# An antibody Fv against the helical face of DndE

The starting design is an antibody Fv that sits across a mostly helical face of its target, the DNA sulfur modification protein DndE from Halomonas.

Target: MLTDRKFSLTKKTEDRLKRAKQASGQSINQLANENFFLSLEKNFKVRLENLERPTMGTIKLDKSTWLGECQVVVEVALKNLYPSASPDEAAILWALHVESGI

Starting design: VH: DVKLVESGGGLVKLGGSLKLSCAASGFTFNNYFMSWVRQTPEKRLELVATISSRGRFKYHPDTMKGRFTISRDNAKNTLYLQMSSLKSEDTALYYCARWSSGKYPSFEYWGQGTTLTVSS VL: DVVMTQTPLSLPVSLGDPASISCRSSQSLLYDKGNYLLHWYLQKPGQSPKLLIYKGSNRASGVPDKFSGSGSGTDFTLKISRVEAEDQGVYFCSQFAQLNETFGGGTKLEIK

Predicted structure:
């Protein structure tokens, strides 16, 4: 499952969602959740053997704050897609999924 | 009191289409994931579709993809299931189900169901 | 898909006796420390299903403590300490280790 440590969006995503927050009034975690789910609709998947850490953003939140009521769905989806990922790898994969949806 | 009322079931010919509705009351509808779950004549329970609180995420099992589409209208507190290309195995009692809080993806509340019968 | 296998399919029980229902999954249902994505429902005759136990062992609101869930990994058990007439119906287990939530085939509990 996702790490219990705080984690971030990619820098690219954070910058775009800050602008989208100003336009829509939705919180950054609401926007992140919507883009994560869009990644699932697109059948986005990272090849775990090729996983590289992107430039990360500066906003660090724990998983309960990022995910809210969606926490179990998001963690189940990530475990289904990436059964061998470590908790820290899952946080990077989550960030890449959100990025794919922006 | 949480209340879920399904409607729109009926008798439909093979290959036909039908749209089910579920009217929700007694809770803040747009805070909850919703699902359609059906019960076959053999009494088996099967997930038909799931939709996220804001409707951005929709999941359909492979056997339902392309034929069934879940949707919601949060302004009307209503869940929908658009069904097409109906087959005899789609004959079932269709339940609207509300998830528990987002931390427990269990079906905490169920409606009474609406019956779909697919005839040749 | 995760396959859920319930045993027995039919469970005749004398009034006041304990009952035990087994549910087995084709893969681990572990979510996190001691939490399993395994739920139990009771469907009484003529009614819709009602949530009985969630996350393997937690009783839903209003469920008497005579119902208990246990198990881990792939093997789960629902126990009823003293069966009463109102406990008759079909018991279903379900899983959410995948987005395609699947159910066991049901166990019909009847007073004999």
């Amino acid at each position: 499952m996702l790490t219990d440590r705080k984690f971030s969006l990619t820098k690219k995503t954070e910058d775009r969602l800050k602008r989208a927050k100003q336009a829509s009034g939705q919180s950054i975690n609401q926007l992140a959740n919507e883009n994560f789910f869009l990644s699932l609709e697109k059948n986005f998947k990272v090849r775990l053997e090729n996983l590289e850490r992107p430039t990360m953003g500066t906003i660090k939140l724990d998983k309960s704050t990022w995910l809210g009521e969606c926490q179990v769905v998001v963690e189940v989806a990530l475990k289904n897609l990436y059964p061998s990922a470590s908790p820290d790898e899952a946080a990077i994969l989550w960030a890449l999924h959100v990025e794919s949806g922006i | 009191d949480v209340k879920l009322v399904e409607s729109g079931g009926g008798l439909v010919k093979l290959g036909g289409s039908l749209k089910l509705s579920c009217a929700a009351s007694g809770f803040t509808f747009n805070n909850y994931f919703m699902s359609w779950v059906r019960q076959t004549p053999e009494k088996r329970l099967e997930l038909v579709a799931t939709i996220s609180s804001r409707g951005r995420f929709k999941y359909h099992p492979d056997t339902m993809k392309g034929r069934f589409t879940i949707s919601r209208d949060n302004a009307k507190n209503t869940l929908y299931l658009q069904m097409s290309s109906l087959k005899s195995e789609d004959t079932a009692l269709y339940y609207c189900a509300r998830w528990s809080s987002g931390k427990y993806p269990s079906f905490e509340y169920w409606g009474q169901g609406t019956t779909l019968t697919v005839s040749s | 898909d995760v396959v859920m296998t319930q045993t027995p399919l039919s469970l005749p029980v004398s009034l006041g006796d304990p009952a035990s229902i087994s549910c087995r999954s084709s893969q681990s249902l572990l979510y996190d420390k001691g939490n399993y994505l395994l739920h139990w429902y009771l469907q009484k005759p003529g009614q819709s299903p009602k949530l009985l136990i969630y996350k393997g062992s937690n009783r839903a609101s209003g469920v008497p403590d005579k119902f208990s869930g246990s198990g881990s990994g792939t093997d789960f058990t629902l126990k009823i300490s003293r069966v009463e007439a109102e406990d008759q119906g079909v018991y279903f287990c379900s899983q959410f280790a995948q987005l395609n939530e699947t159910f066991g085939g049901g166990t019909k509990l009847e007073i004999k």

Binder residues carry H: or L: for the heavy or light chain, target residues carry no prefix, and numbering is sequential along each chain. All structures and binding outcomes here come from computation, and none has been measured.

H:Phe33, H:Trp99, H:Pro105 and L:Phe96 cover a hydrophobic patch around the target's Val72, Val73 and Val76, while H:Phe57 rests on Phe37 and Leu40. At one edge, H:Arg54 and H:Arg56 form salt bridges with Glu34. Elsewhere, L:Tyr31 hydrogen-bonds to Glu75, and the L:Ala97 backbone to Asn80. Each step mutates the incumbent, the best design so far, and is judged against it.

## The Glu34 edge and the third loops

In step 1, swapping in H:R56K + L:L99P is predicted to leave a much weaker binder. No reliable pose emerges, so contacts cannot explain the loss. L:Leu99 only grazes Val73 and Val76, but proline restricts the backbone and may distort CDR-L3.

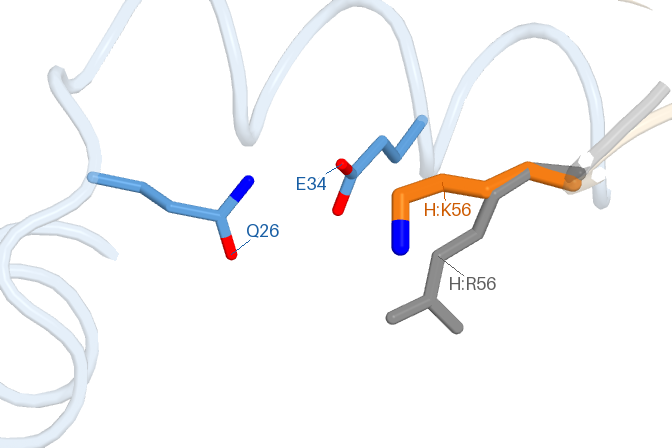
H:R56K near Gln26 and Glu34, with the variant laid onto the earlier pose; the old side chain is gray, the new one orange and the target blue. In every panel, a dashed line is a polar contact in that particular model; a bond that most other predictions lack is treated as absent in the text.

Applied to the incumbent in step 2, H:R56K + L:A97G favors predicted binding, and both mutations carry forward. H:Lys56 lies against Glu34 without the salt bridge, and L:Gly97 keeps the backbone bond to Asn80. These contacts do not explain the gain, but tolerance of the lysine implicates the proline in step 1.

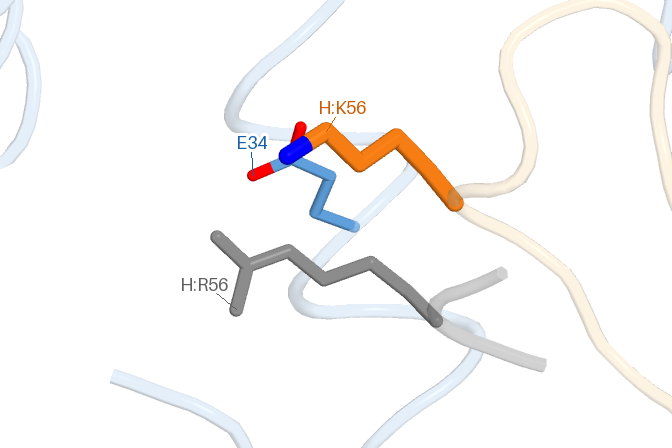
H:R56K beside Glu34.

After H:Y104G + H:P105G + L:L30V in step 3, the binder likely binds tighter in the model and becomes the incumbent. The proline's packing on Val72 gives way to packing by H:Trp99. H:Ser101 gains a hydrogen bond to the Glu69 backbone, H:Arg54 reaches Gln26, and the L:Val30 backbone bonds to Lys79. A smaller, more flexible CDR-H3 may settle closer, though no mutation is isolated.

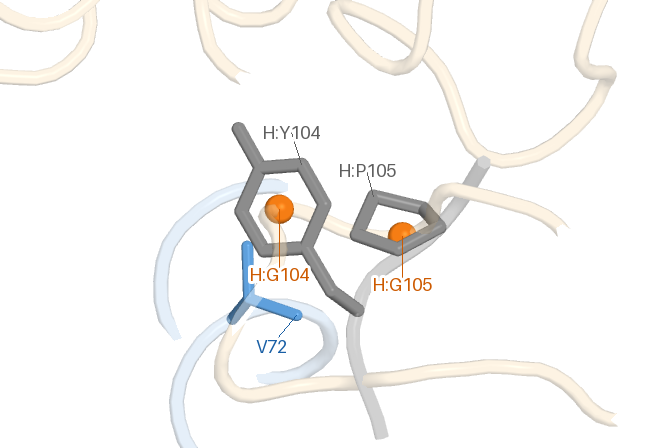
H:P105G + H:Y104G at Val72.

## The heavy chain over Phe37, Glu69 and the valines

Swapping in H:R54S + H:F57I + H:W99M at step 4 is expected to weaken binding greatly. H:Ile57 still meets Phe37, but H:Ser54 loses Gln26 and Glu34, and H:Met99 only skims Val73. A new salt bridge from H:Lys56 to Glu34 apparently cannot make up for losing the arginine and the tryptophan's broad ring.

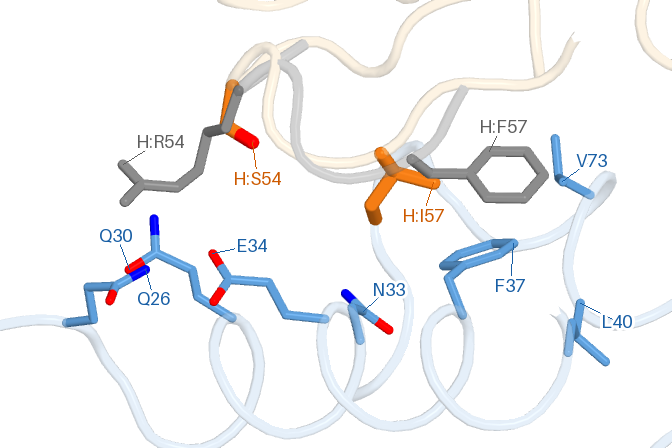
H:F57I + H:R54S among Gln26, Glu34, Phe37 and Val73.

In step 5, H:S101Y + H:G104R strongly disfavors computed binding. H:Tyr101 loses the serine's bond to Glu69, and H:Arg104 finds no steady partner. The pose shifts, adding hydrogen bonds to Gln30 and Glu34 but pulling H:Trp99 off Val72 and L:Phe96 off Val76. This suggests that CDR-H3 has little room for bulk here.

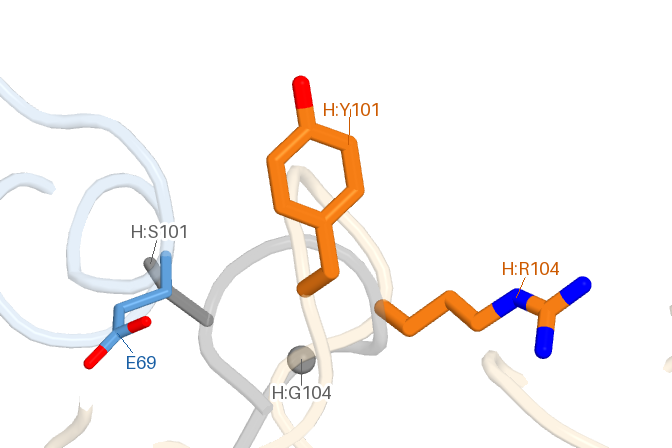
H:S101Y + H:G104R near Glu69, with the old binder laid onto the new pose.

After step 6, H:S53A + H:W99Y + L:K33N + L:G97F, modelled binding is far looser. H:Tyr99 still covers Val72 and Val73, L:Phe97 adds packing on Lys79, and L:Asn33 stays clear of the target. The likelier costs are polar: H:Ser53's hydrogen bond to Glu69 disappears, as does the H:Arg54 salt bridge.

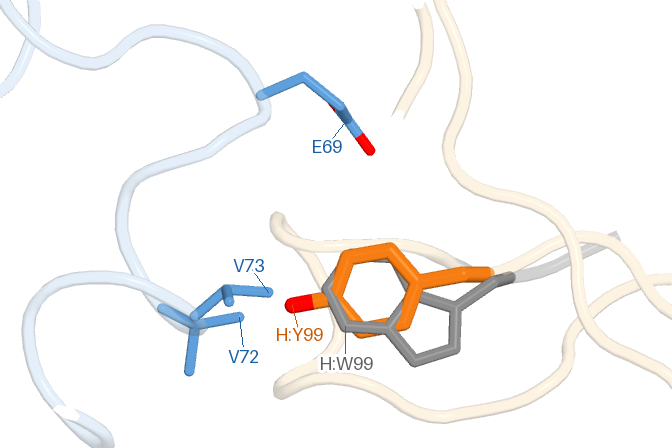
H:W99Y beside Glu69, Val72 and Val73.

## The hydrophobic patch and its rim

Swapping in L:F96L + L:Q98T at step 7 leaves a binder predicted to be about as good, and the incumbent stays. Leucine keeps Val72 but gives up Val73 and Val76, while L:Thr98 remains peripheral. L:Tyr31 also leaves Val72. L:Leu99 now packs on Val73, perhaps compensating.

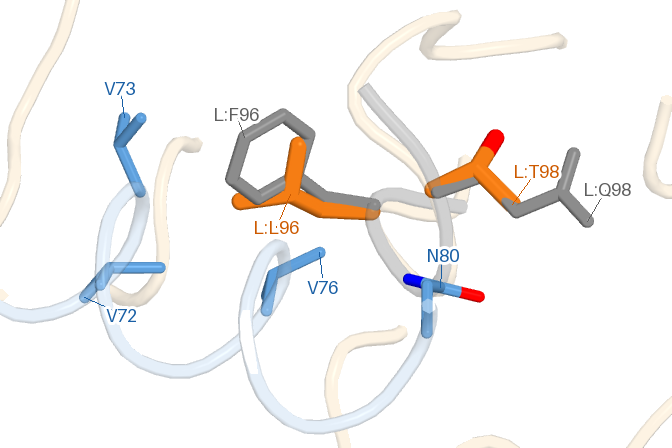
L:F96L + L:Q98T along Val72, Val73, Val76 and Asn80.

Applied in step 8, H:N31V + H:S53G + H:F57A heavily disfavors predicted binding. H:Val31 only brushes Gln30, and alanine reaches Phe37 and Leu38 in a shifted pose. Despite new hydrogen bonds to Glu34, the H:Arg54 salt bridge is lost, along with both serine bonds to Glu69. The ring at H:57 may help hold the binder in register.

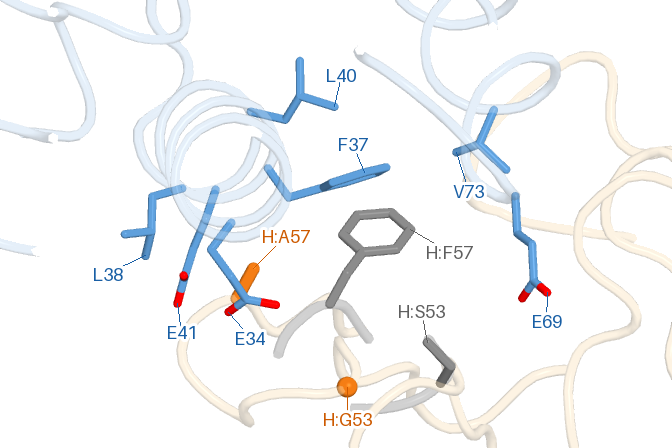
H:F57A + H:S53G near Glu34, Phe37, Leu38 and Glu69.

After H:F33L + L:V30N in step 9, the binder is expected to bind more loosely. L:Asn30 preserves the backbone bond to Lys79. H:Phe33 spans Glu69, Cys70 and Val73, whereas leucine keeps only Glu69, so reduced coverage is the probable cause.

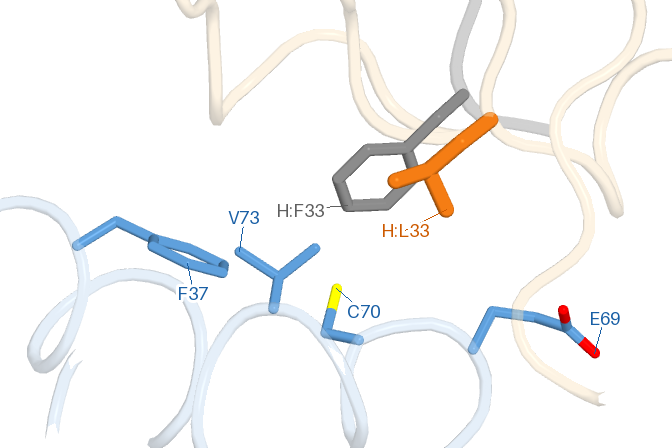
H:F33L facing Phe37, Glu69, Cys70 and Val73.

Swapping in L:F96M + L:Q98L at step 10 leaves a far weaker binder by prediction. Methionine retains only Val73, and L:Leu98 remains marginal. Since step 7 tolerates thinner packing here, the difference may lie in the accompanying loss of the Asn80 hydrogen bond and the H:Arg54 salt bridge.

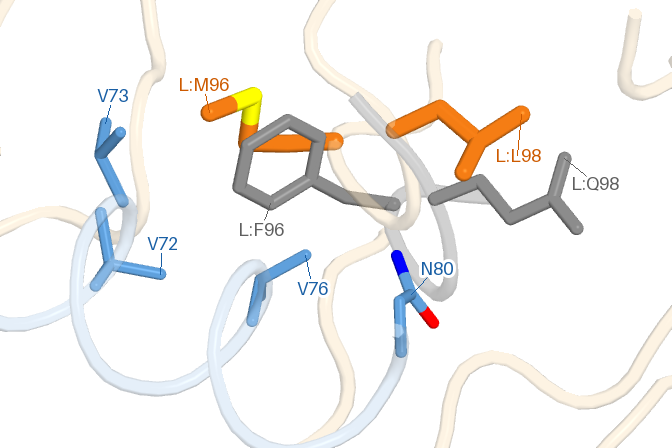
L:F96M + L:Q98L along Val72, Val73, Val76 and Asn80.

## The polar contacts at Glu69 and Glu75

In step 11, H:S53R + L:L99T strongly disfavors modelled binding. Although its charge complements Glu69, arginine only grazes that residue and its surroundings, forfeiting the serine's hydrogen bond. Fit seems to matter more than charge. Threonine also puts a polar group near Val76, which may add to the cost.

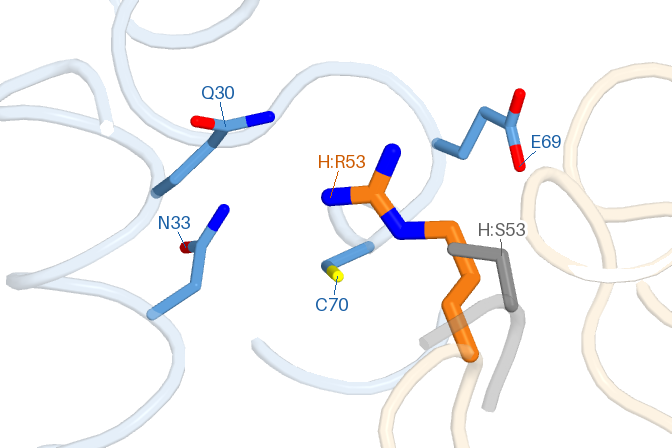
H:S53R among Gln30, Asn33, Glu69 and Cys70.

After H:S53E + H:R54P + L:Y31H in step 12, predicted binding is much looser. Glutamate brings like charge toward Glu69, and proline removes the arginine's salt bridge, although H:Lys56 forms one instead. L:His31 keeps Met1 and the Glu75 hydrogen bond but loses the tyrosine's packing on Val72 and Glu75. Any of these could contribute.

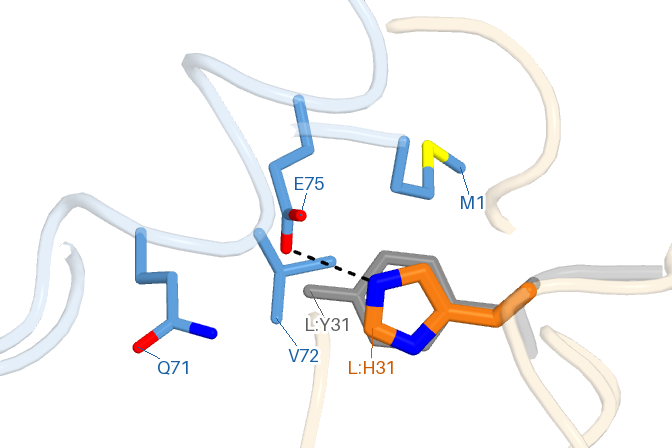
L:Y31H near Met1, Gln71, Val72 and Glu75.

Swapping in H:F33L + H:S101E at step 13 is computed to leave a much weaker binder. Leucine makes only glancing contact. H:Glu101 packs on Glu69, Gln71 and Val72, trading the Glu69 backbone bond for one to Val72. The loss exceeds that of step 9, plausibly because another carboxylate now lies against Glu69.

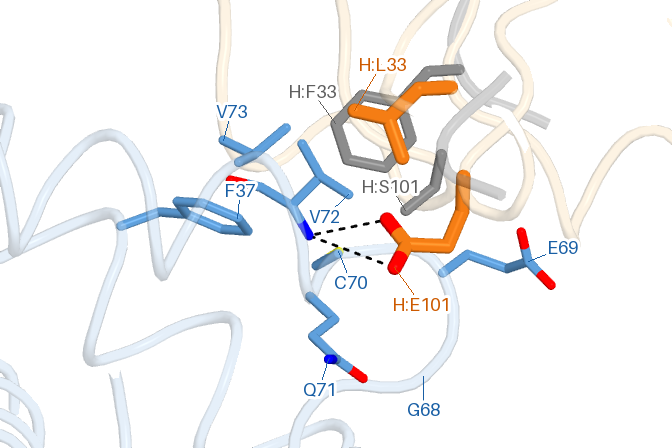
H:S101E + H:F33L around Glu69, Cys70, Gln71, Val72 and Val73.

Applied in step 14, H:F33M + H:S53A + H:K56S + H:K103R disfavors predicted binding. Methionine holds Glu69 and Val73 but not Cys70, and H:Ala53 bonds to Glu69 through its backbone. H:Ser56 still meets Glu34, and H:Arg103 stays unengaged. The loss of the H:Arg54 salt bridge and of H:Ser101's hold on Glu69 may outweigh what remains.

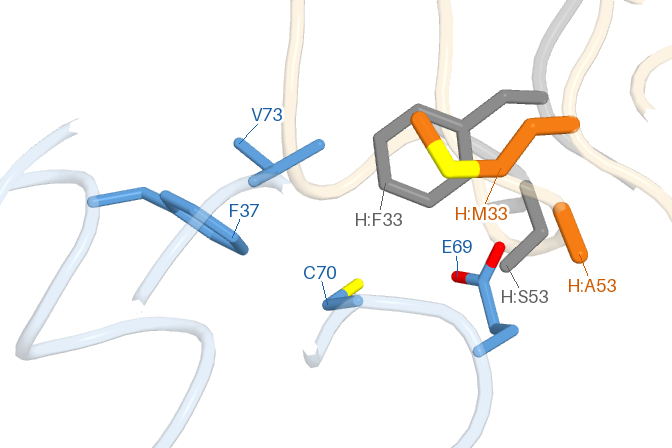
H:F33M + H:S53A near Phe37, Glu69, Cys70 and Val73.

After H:S53G + L:Y31V in step 15, the model expects looser binding. Glycine loses the Glu69 bond, and valine, short and without a hydroxyl, cannot reproduce the tyrosine's packing or its bond to Glu75. New contact between L:Leu37 and Val72 seems insufficient in exchange.

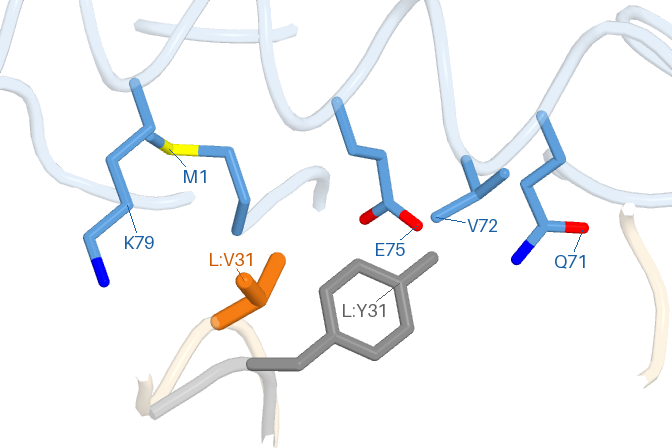
L:Y31V near Met1, Val72, Glu75 and Lys79.

## CDR-H2 and the backbone contact at Asn80

Swapping in H:Y32V + H:S53T + H:R54K + L:G97H at step 16 is predicted to leave a weaker binder. H:32 has no steady contact either way, and L:His97 maintains the Asn80 bond. The conservative mutations look more costly: threonine misses Glu69, and lysine, lacking arginine's broad guanidinium group, only brushes Gln26 and Glu34.

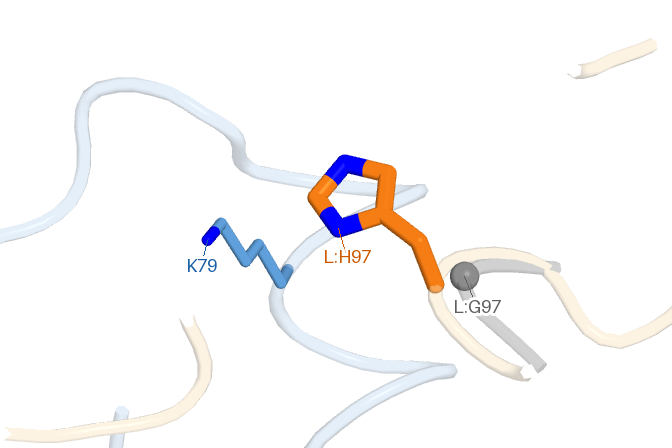
L:G97H beside Lys79.

In step 17, H:S52N + H:G55S + H:F57Y + L:G97A favors computed binding and yields a new incumbent. H:Tyr57 packs on Val73 as well as Phe37, and L:Leu99 settles on Val76, although H:Arg54 leaves Gln26. H:Asn52 grazes Phe37, H:Ser55 makes no steady contact, and the restored alanine keeps the Asn80 bond. Wider hydrophobic coverage may explain the gain, but the mutations share the credit.

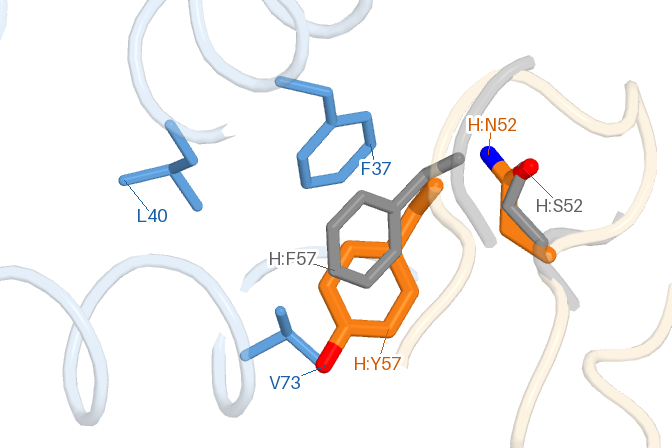
H:F57Y + H:S52N near Phe37, Leu40 and Val73.

After H:K56R + H:Y57F + H:G104Y + L:E101Y in step 18, the binder is expected to bind far more loosely, and the incumbent stays. Arginine regains its Glu34 salt bridge, phenylalanine keeps Phe37 and Val73, and L:Tyr101 remains off the target. H:Tyr104 packs on Val72, but H:Trp99 loses that contact and H:Ser101 loses Glu69. This reverses gains from step 3 and again suggests crowding at H:104.

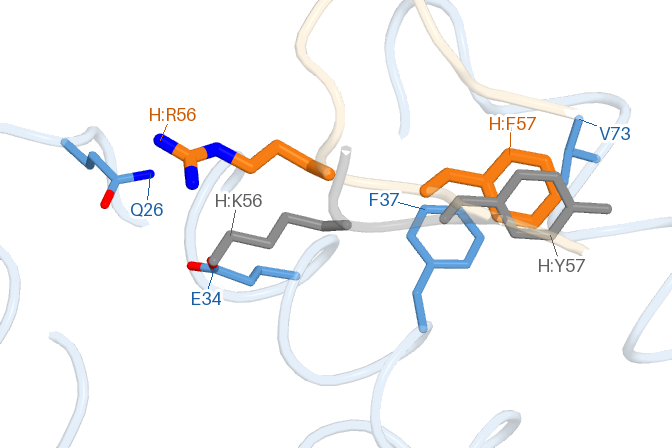
H:Y57F + H:K56R near Gln26, Glu34, Phe37 and Val73.

## What the target asks of a binder

The best design is that of step 17, with a confidently modelled interface and far better predicted binding than the start. It carries H:S52N + H:G55S + H:R56K + H:F57Y + H:Y104G + H:P105G + L:L30V.

Final design: VH: DVKLVESGGGLVKLGGSLKLSCAASGFTFNNYFMSWVRQTPEKRLELVATINSRSKYKYHPDTMKGRFTISRDNAKNTLYLQMSSLKSEDTALYYCARWSSGKGGSFEYWGQGTTLTVSS VL: DVVMTQTPLSLPVSLGDPASISCRSSQSLVYDKGNYLLHWYLQKPGQSPKLLIYKGSNRASGVPDKFSGSGSGTDFTLKISRVEAEDQGVYFCSQFAQLNETFGGGTKLEIK

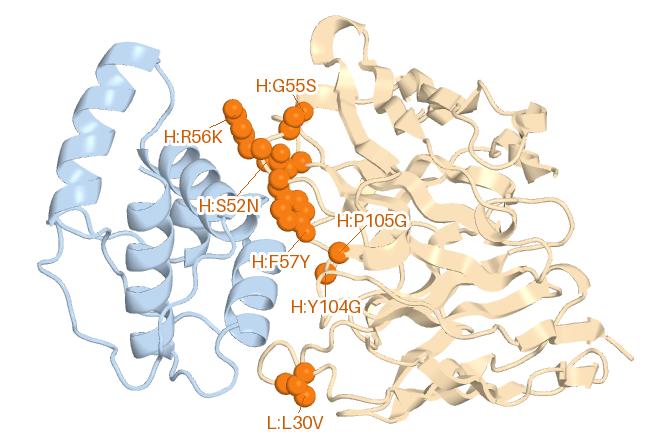
The final complex, with the target pale blue, the binder pale orange and side chains that differ from the start as orange spheres.

The predictions favor aromatic cover over Phe37, Cys70, Val72 and Val73, supplied by H:Phe33, H:Trp99 and a ring at H:57. L:Phe96 and L:Leu99 extend this cover to Val76, though leucine at L:96 is tolerated alongside L:Thr98. Around the rim, they favor arginine at H:54 for Glu34, small hydroxyl side chains at H:53 and H:101 for Glu69, and tyrosine at L:31 for Glu75. Asn80 is held by the backbone of L:97, where the preferred designs have glycine or alanine.

Because mutations come in groups, the cautions are inferences. The predictions favor keeping glycines at H:104 and H:105, and avoiding bulky or charged replacements for the serines at Glu69, proline at L:99, and any trade of the H:Arg54 salt bridge for one from H:56.